Designing a nanobody against a synaptotagmin-16-like protein

The target, an arthropod synaptotagmin-16-like protein or a domain of it: MERAKSYRLCTEPILWCFQRAVGRGSGASSPVVTSAGSARTLPRWGAPGLLLGLQYSRTTGRLAAEVVKGSHFRSNSGSRAPDTYVRLLLVSSSGSELASGKTSVRRAQINPLFRETLMFQLPLFQFSDVSLIVSVYNKRTMRKRDLIGWFGLGHSSTSSEERRHWADARDAQGVQICRWHLLSAE

The starting binder, a 126-residue nanobody: QVQLQESGGGLVQAGGSLRLSCAASERTFSRLIAGWFRQGPGKEREFAAAISRSGRYTYYADSVKGRFTISRDNDKNTVYLQMNSLKPDDTAVYYCAAADSRITIFDMTLEYVQYWGQGTQVTVSS

The two are predicted to dock like this:
């Protein structure tokens, strides 16, 4: 059953999330909504970024977070292109993990194409109280993550771009909103 | 190895304030995420606050948000916890913690802490 793969990726104590199977098709679920404007600007040369699609249903409370592609991912250990994955973590205002999931690993790519969607249950009344933390890791060893960068949306948004994307997704009446986000090295 | 030493604990009446300090032995501390955990009587050690290596981003447990403020001074290799409006439930041993910046401050859990202080007792009387 394909549900076994989703549950393997999203085993959380409070709320489990859905992980779609690797290899989801491109196109309809990952359009670049616009190519211009400060809210949708592609990362400049040298700055790592991630294209994230958000689709929220106010009636079901389902948040579909599509990790579309990365840009300028660099390894700390040299010029080798990193083996990367993206972790999405939904946290409450109290710092409690509500749900998490991760993409598959994209090997040796500085501009990886993921096109993977993680599903979260997020009732509308909690929408303004939670944060979605998006972290890009280089898989260097079996034991530890090596952070390339991250950003946060929602309650703990890292910038106005993240804050605006979160609000627009809530209000888009189920339409996917795709935006670029710069990764913080912190 | 980074060694962490807390100070500033003590006895305070409910509604009072205390400021904890955590001094680090090595300048490499400025490259680490720092935080505070606490362990109350008969309870497990729990997260209280975390701060990014530059101090730009902070994160708090809900039980202390709005009352506690974490900060750091990398020139002094020190992280602080300002605790205001203290309640008896804040009574605990407070531990300074540091973790590799290979994680975010939102990943600051017991499993990722690399360095612990020895703890300082805070007692809030009614």
């Amino acid at each position: 059953m394909e549900r076994a793969k989703s549950y393997r990726l999203c085993t959380e104590p409070i709320l489990w999330c859905f992980q779609r199977a690797v290899g989801r098709g491109s196109g309809a679920s990952s359009p670049v909504v616009t190519s211009a404007g400060s809210a949708r600007t592609l990362p400049r040369w040298g700055a790592p970024g991630l294209l994230l699609g958000l689709q929220y249903s106010r009636t079901t409370g389902r948040l579909a977070a599509e990790v579309v592609k990365g840009s300028h991912f660099r390894s700390n250990s040299g010029s080798r292109a990193p083996d990367t994955y993206v972790r999405l973590l939904l946290v409450s205002s109290s710092g409690s993990e509500l749900a998490s999931g991760k993409t598959s690993v994209r090997r040796a790519q500085i501009n990886p194409l993921f096109r993977e969607t993680l599903m979260f249950q997020l009732p509308l009344f909690q929408f303004s109280d939670v944060s979605l933390i998006v972290s890009v890791y280089n898989k260097r060893t079996m034991r530890k993550r090596d952070l390339i960068g991250w950003f946060g949306l929602g309650h703990s948004s890292t910038s106005s771009e993240e804050r605006r994307h979160w609000a627009d997704a809530r209000d888009a009446q189920g339409v996917q909103i795709c935006r670029w986000h710069l990764l913080s090295a912190e | 190895q980074v060694q962490l030493q807390e100070s500033g604990g003590g006895l305070v009446q409910a509604g009072g304030s205390l400021r904890l300090s955590c001094a680090a032995s090595e300048r490499t501390f400025s490259r680490l995420i720092a935080g505070w955990f606490r362990q109350g009587p008969g309870k497990e050690r729990e997260f209280a606050a975390a701060i990014s290596r530059s101090g730009r981003y902070t994160y708090y447990a809900d039980s202390v948000k709005g009352r506690f403020t974490i900060s750091r001074d990398n020139d002094k290799n020190t992280v602080y916890l300002q605790m205001n409006s203290l309640k008896p439930d804040d009574t605990a041993v407070y531990y300074c913690a540091a973790a590799d910046s290979r994680i975010t401050i939102f990943d600051m859990t017991l499993e990722y802490v690399q360095y612990w202080g020895q703890g300082t007792q805070v007692t809030v009387s009614s």

The site combines a largely hydrophobic strand surface around target Ile133 and Trp150, a loop carrying the basic Arg143, Lys144 and Arg145, and the terminal Glu186. The binder meets it through its CDR2 and CDR3 loops. Numbering is sequential along each chain and follows no antibody scheme.

All structures and binding effects here are computed, not measured. Each mutant is made from the working design, the best so far, and compared with it.

Mutant 1. In CDR3, arginine 102 goes to asparagine and aspartate 107 to glutamate. Arg102 lies against target Asp146 and pairs backbones with Leu147, while Asp107 bonds to target Tyr137 and Arg145. Predicted target engagement improves, and both mutations are carried forward. Asn102 keeps the backbone bond. Glu107 keeps its partners, packs against target Arg145 and adds a salt bridge to Arg87. The longer acid plausibly reaches basic groups better, though the two mutations are not separated.

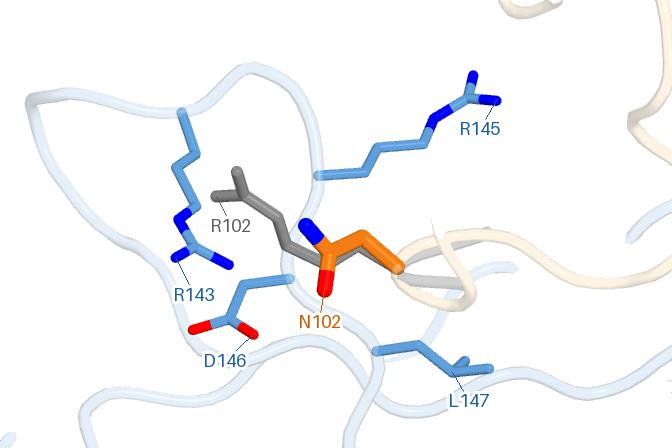
Arginine 102 to asparagine near target Arg143, Arg145, Asp146 and Leu147, with the old side chain gray, the new one orange and target residues blue. Throughout, dashed lines are the polar contacts of just the one model drawn; the text follows the consensus of the predictions, so the two can differ.

Mutant 2. Serine 52 goes to histidine and phenylalanine 106 to valine. Ser52, in CDR2, hydrogen-bonds to target Glu186, and Phe106, in CDR3, rests on target Ile133, Trp150 and Ser156. The mutant shows greatly reduced predicted binding, with no reliable pose. Histidine may crowd the glutamate, or valine may cover too little of the hydrophobic surface.

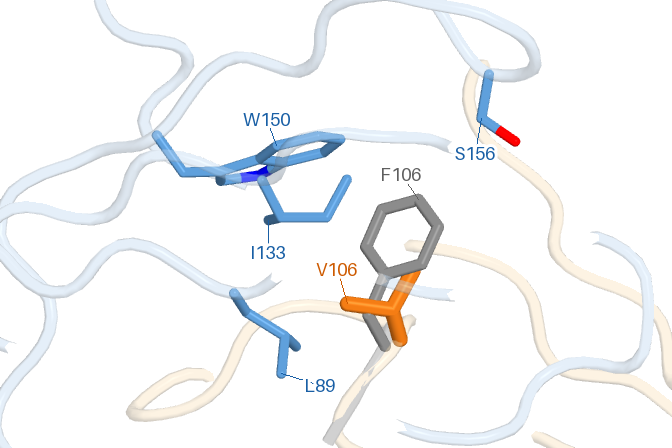
Phenylalanine 106 to valine, overlaid on the earlier pose, near target Ile133, Trp150 and Ser156.

Mutant 3. Tyrosine 57 goes to aspartate and phenylalanine 106 to arginine. Both rings touch target Trp150, and Tyr57, in CDR2, also lies against target Thr158, Ser184 and Glu186. Seemingly, predicted affinity is far lower, and the binder cannot be placed with confidence. Charges probably make poor partners for the tryptophan, and Asp57 could also repel target Glu186.

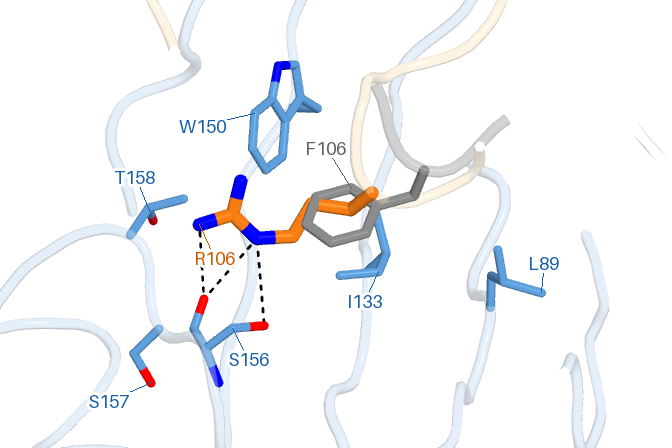
Phenylalanine 106 to arginine near target Leu89, Ile133 and Trp150.

Mutant 4. Serine 52 goes to aspartate and arginine 53 to histidine. Ser52 bonds to target Glu186, and its neighbor Arg53 to the backbone of target Ala185. Carrying these mutations, the binder is predicted to interact far more weakly, and its position is uncertain. Adding an acid and removing a positive charge both seem unfavorable beside the target's acidic end.

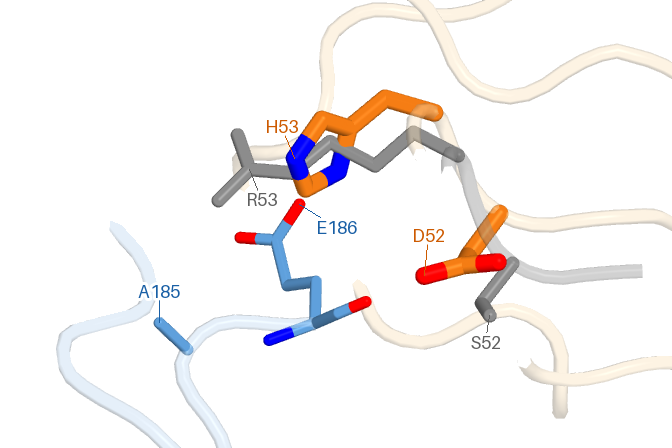
Serine 52 to aspartate and arginine 53 to histidine near target Ala185 and Glu186.

Mutant 5. Threonine 104 goes to phenylalanine. This CDR3 threonine sits against target Leu147 and Trp150. The predicted effect is that binding gets much weaker, and no dependable complex emerges. An aromatic ring is chemically reasonable among these neighbors, so the contacts do not explain the result.

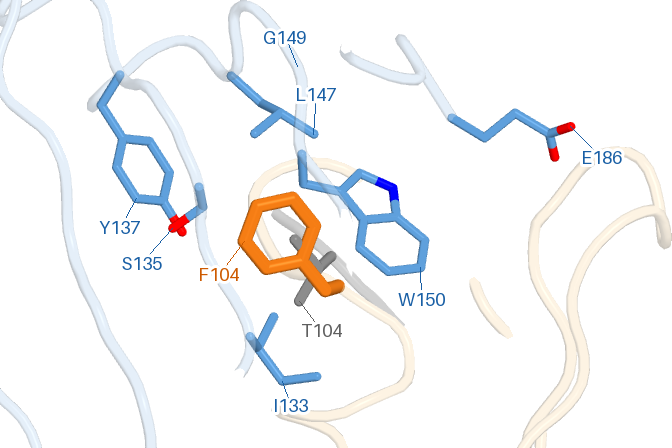
Threonine 104 to phenylalanine near target Ile133, Ser135, Leu147 and Trp150.

Mutant 6. Tyrosine 57 goes to methionine and asparagine 102 to leucine. Tyr57 spans target Trp150 to Glu186, and Asn102 pairs backbones with target Leu147. Predicted engagement falls sharply, leaving no trustworthy pose. Leucine could still make the backbone bond, but may suit the charged target loop poorly, and methionine lacks the tyrosine's flat face.

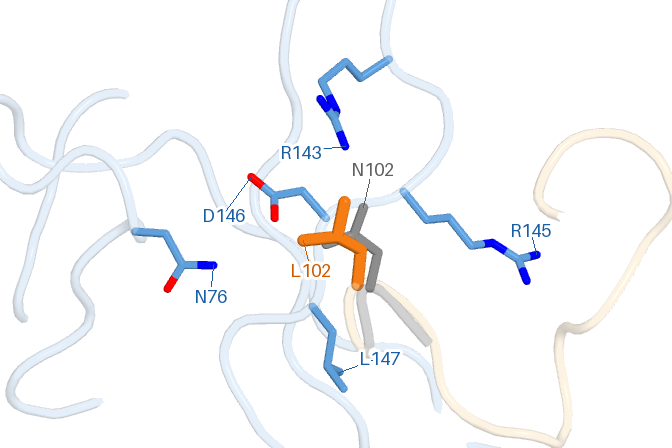
Asparagine 102 to leucine near target Arg143, Arg145, Asp146 and Leu147.

Mutant 7. Serine 54 goes to histidine and tyrosine 57 to asparagine. Ser54, in CDR2, holds target Glu186 through both backbone and side chain, while Tyr57 touches target Trp150, Thr158, Ser184 and Glu186. The mutant shows reduced predicted binding. His54 keeps the backbone bond but loses the side-chain one, and Asn57 reaches only target Trp150. Binder Arg56 gains a backbone bond to target Glu186, apparently too little to compensate.

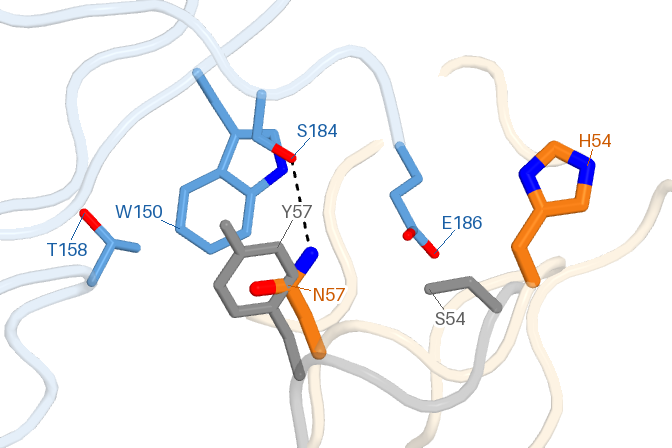
Serine 54 to histidine and tyrosine 57 to asparagine near target Trp150, Thr158, Ser184 and Glu186.

Mutant 8. Tyrosine 59 goes to glutamine and threonine 104 to tryptophan. Tyr59, in CDR2, rests on target Gly95 and hydrogen-bonds to its backbone, and Thr104 touches target Leu147 and Trp150. Affinity appears far lower in the prediction, which finds no convincing arrangement. Losing the ring against the glycine could be responsible, as could a poor fit for tryptophan.

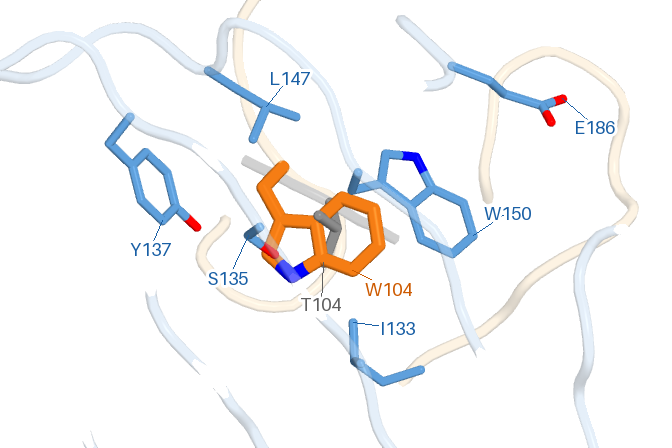
Threonine 104 to tryptophan near target Ile133, Tyr137, Leu147 and Trp150.

Mutant 9. Threonine 104 goes to phenylalanine and phenylalanine 106 to tyrosine. Thr104 touches target Leu147 and Trp150, and Phe106 touches target Ile133, Trp150 and Ser156. With this pair, the binder forms a stronger predicted interaction, and both mutations join the working design. Phe104 extends the packing to target Ile133 and Ser135, while Tyr106 stays on Ile133 and Trp150. Fuller coverage of the strands probably helps. Yet Phe104 alone fares very badly in mutant 5, so its effect seems to depend on residue 106, for reasons the contacts do not show. Tyr106 is never tested alone.

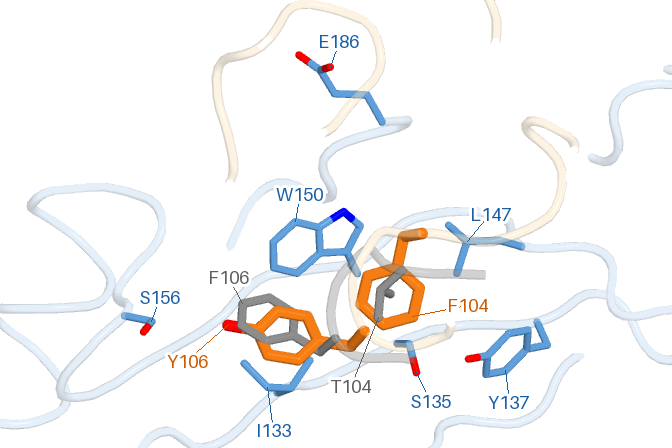
Threonine 104 to phenylalanine and phenylalanine 106 to tyrosine near target Ile133, Ser135, Leu147 and Trp150.

Mutant 10. Tyrosine 57 goes to methionine and asparagine 102 to tryptophan. Tyr57 still lies across target Trp150, Thr158, Ser184 and Glu186, and Asn102 pairs backbones with target Leu147. Binding is expected to get much weaker, with the pose unresolved. Met57 is shared with mutant 6 and may be the cause, but both mutants also put a hydrophobic residue at 102.

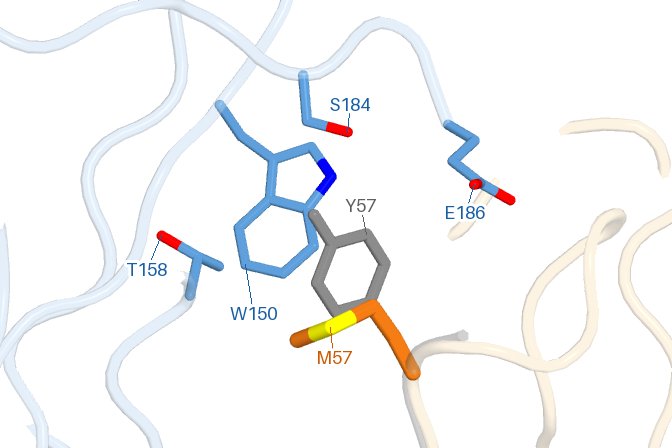
Tyrosine 57 to methionine, overlaid on the earlier pose, near target Trp150, Thr158, Ser184 and Glu186.

Mutant 11. In CDR3, glutamate 107 goes to glycine and tyrosine 112 to valine. Glu107 hydrogen-bonds to target Tyr137 and forms a salt bridge with Arg145, which Tyr112 only grazes. Computed engagement drops steeply, and no placement is reliable. Glycine removes the acid and may loosen the loop, making it the likelier cause, although valine may contribute.

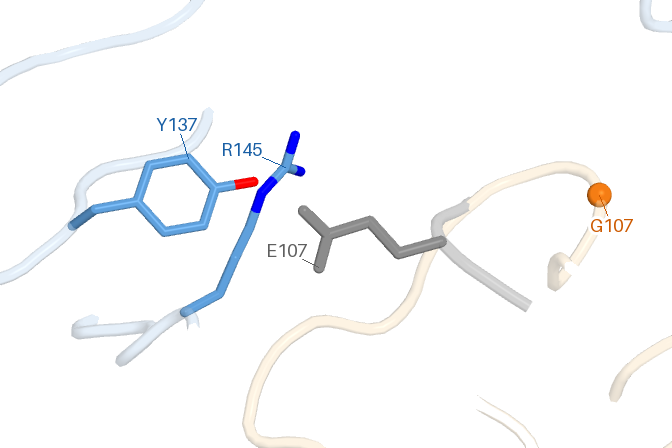
Glutamate 107 to glycine, overlaid on the earlier pose, near target Tyr137 and Arg145.

Mutant 12. Serine 52 goes to aspartate and tyrosine 57 to phenylalanine. Both original residues contact target Glu186, and the tyrosine also reaches target Trp150, Thr158 and Ser184. The mutant shows far poorer predicted binding and no credible pose. Since phenylalanine preserves the ring, suspicion falls on Asp52, as in mutant 4, but the tyrosine hydroxyl may matter too.

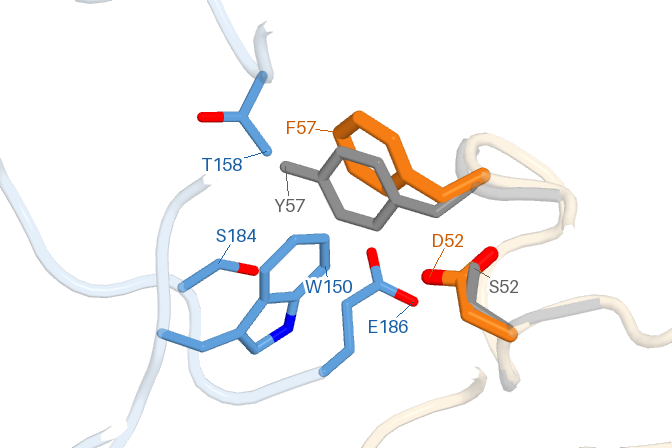
Serine 52 to aspartate and tyrosine 57 to phenylalanine, overlaid on the earlier pose, near target Trp150, Ser184 and Glu186.

Mutant 13. Tyrosine 112 goes to phenylalanine. The tyrosine makes only glancing contact with target Arg145. Seemingly, modelled affinity is higher, and Phe112 enters the working design. The ring now packs against target Lys144 and Arg145, and binder Glu111 gains a salt bridge to Lys144, while binder Arg53 loses its bond to target Ala185. Without the hydroxyl, the ring may settle more easily along the carbon chains of these basic residues.

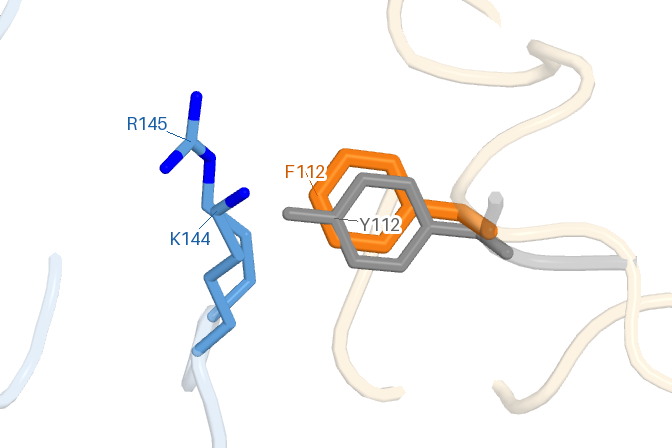
Tyrosine 112 to phenylalanine near target Lys144 and Arg145.

Mutant 14. Serine 52 goes to asparagine. The serine sits against target Glu186 and hydrogen-bonds to it. Carrying asparagine, the binder interacts far more weakly in the prediction and has no settled position. Asparagine is neutral and can donate hydrogen bonds, so this single mutation suggests that size and geometry matter at 52, beyond charge.

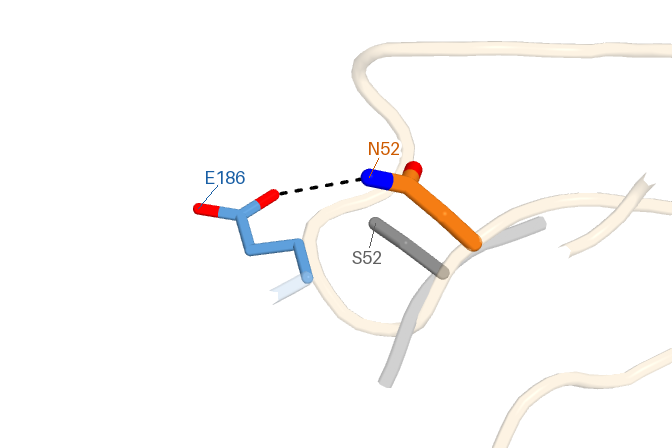
Serine 52 to asparagine near target Glu186.

Mutant 15. Phenylalanine 104 goes to arginine. The ring lies among target Ile133, Ser135, Leu147 and Trp150. The predicted effect is much weaker binding, with no well-defined complex. Arginine would put a charge on a mostly nonpolar surface, where shedding its water is probably costly.

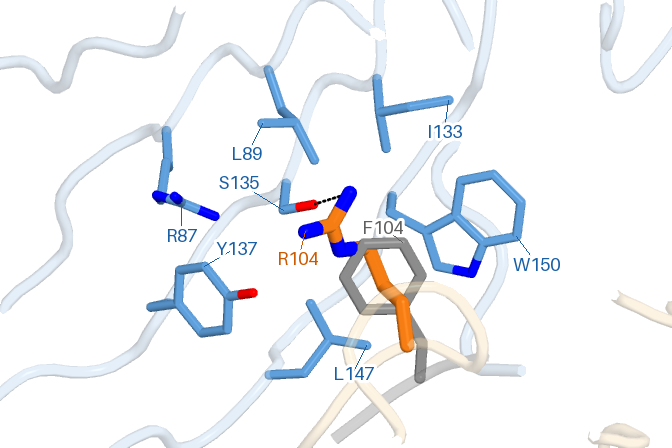
Phenylalanine 104 to arginine near target Ile133, Ser135, Leu147 and Trp150.

Mutant 16. Serine 52 goes to threonine and aspartate 100 to lysine. Ser52 bonds to target Glu186, and Asp100, in CDR3, forms a salt bridge with target Arg143 in the working design. Predicted engagement is greatly reduced. Thr52 preserves the serine's contacts, but Lys100 finds no lasting partner, and binder Asn102 loses its backbone bond to target Leu147. The charge reversal beside the basic loop is thus the more probable cause, though it is not isolated.

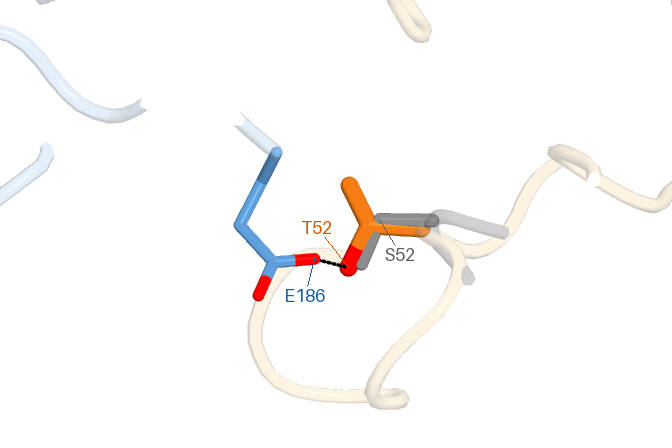
Serine 52 to threonine near target Glu186.

Mutant 17. Asparagine 102 goes to arginine and phenylalanine 112 to tyrosine, restoring two starting residues. Asn102 touches target Arg143 and bonds to the backbones of Arg145 and Leu147, while Phe112 lies along target Lys144 and Arg145. The mutant shows essentially unchanged predicted binding, and the working design stays. Arg102 keeps the bond to target Leu147 but brings its charge close to Arg143. Tyr112 hydrogen-bonds to target Arg145, and binder Arg53 regains target Ala185. Gains and losses may cancel, and neither Asn102 nor Phe112 looks indispensable.

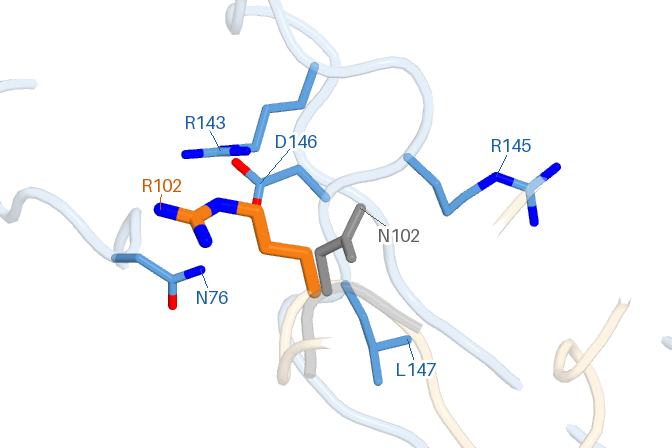
Asparagine 102 to arginine near target Arg143, Arg145, Asp146 and Leu147.

The best design overall is mutant 13, with Asn102, Phe104, Tyr106, Glu107 and Phe112. Its modelled interface is confident, and it is predicted to bind far better than the starting nanobody.

Its sequence: QVQLQESGGGLVQAGGSLRLSCAASERTFSRLIAGWFRQGPGKEREFAAAISRSGRYTYYADSVKGRFTISRDNDKNTVYLQMNSLKPDDTAVYYCAAADSNIFIYEMTLEFVQYWGQGTQVTVSS

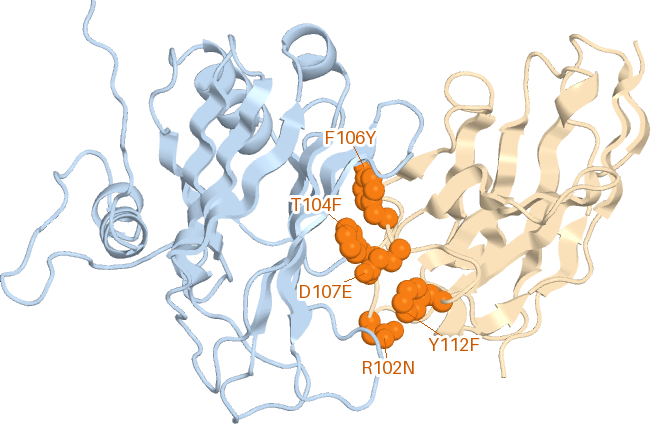
The final complex, with the target pale blue, the binder pale orange and side chains that differ from the start as orange spheres.

What does this target want from a binder? On the strand surface around target Ile133, Leu147 and Trp150, the predictions favor aromatic packing by binder Phe104 and Tyr106, introduced together. At the basic loop they favor acids, with binder Glu107 facing target Arg145 and Tyr137, Asp100 facing Arg143, and Glu111 facing Lys144. Binder position 102 supplies a backbone bond to target Leu147, with either asparagine or arginine, and position 112 accepts phenylalanine or tyrosine.

In CDR2, the predictions favor keeping the small hydroxyl side chains of Ser52 and Ser54 at target Glu186, Tyr57 across target Trp150 and the chain end, and Tyr59 against target Gly95. They argue against arginine at binder position 104 and asparagine at 52. Less certainly, because these come only in paired mutations, they disfavor an acid at 52, replacing Tyr57, a small or charged residue at 106, hydrophobic residues at 102, and removing the negative charge at 100 or 107.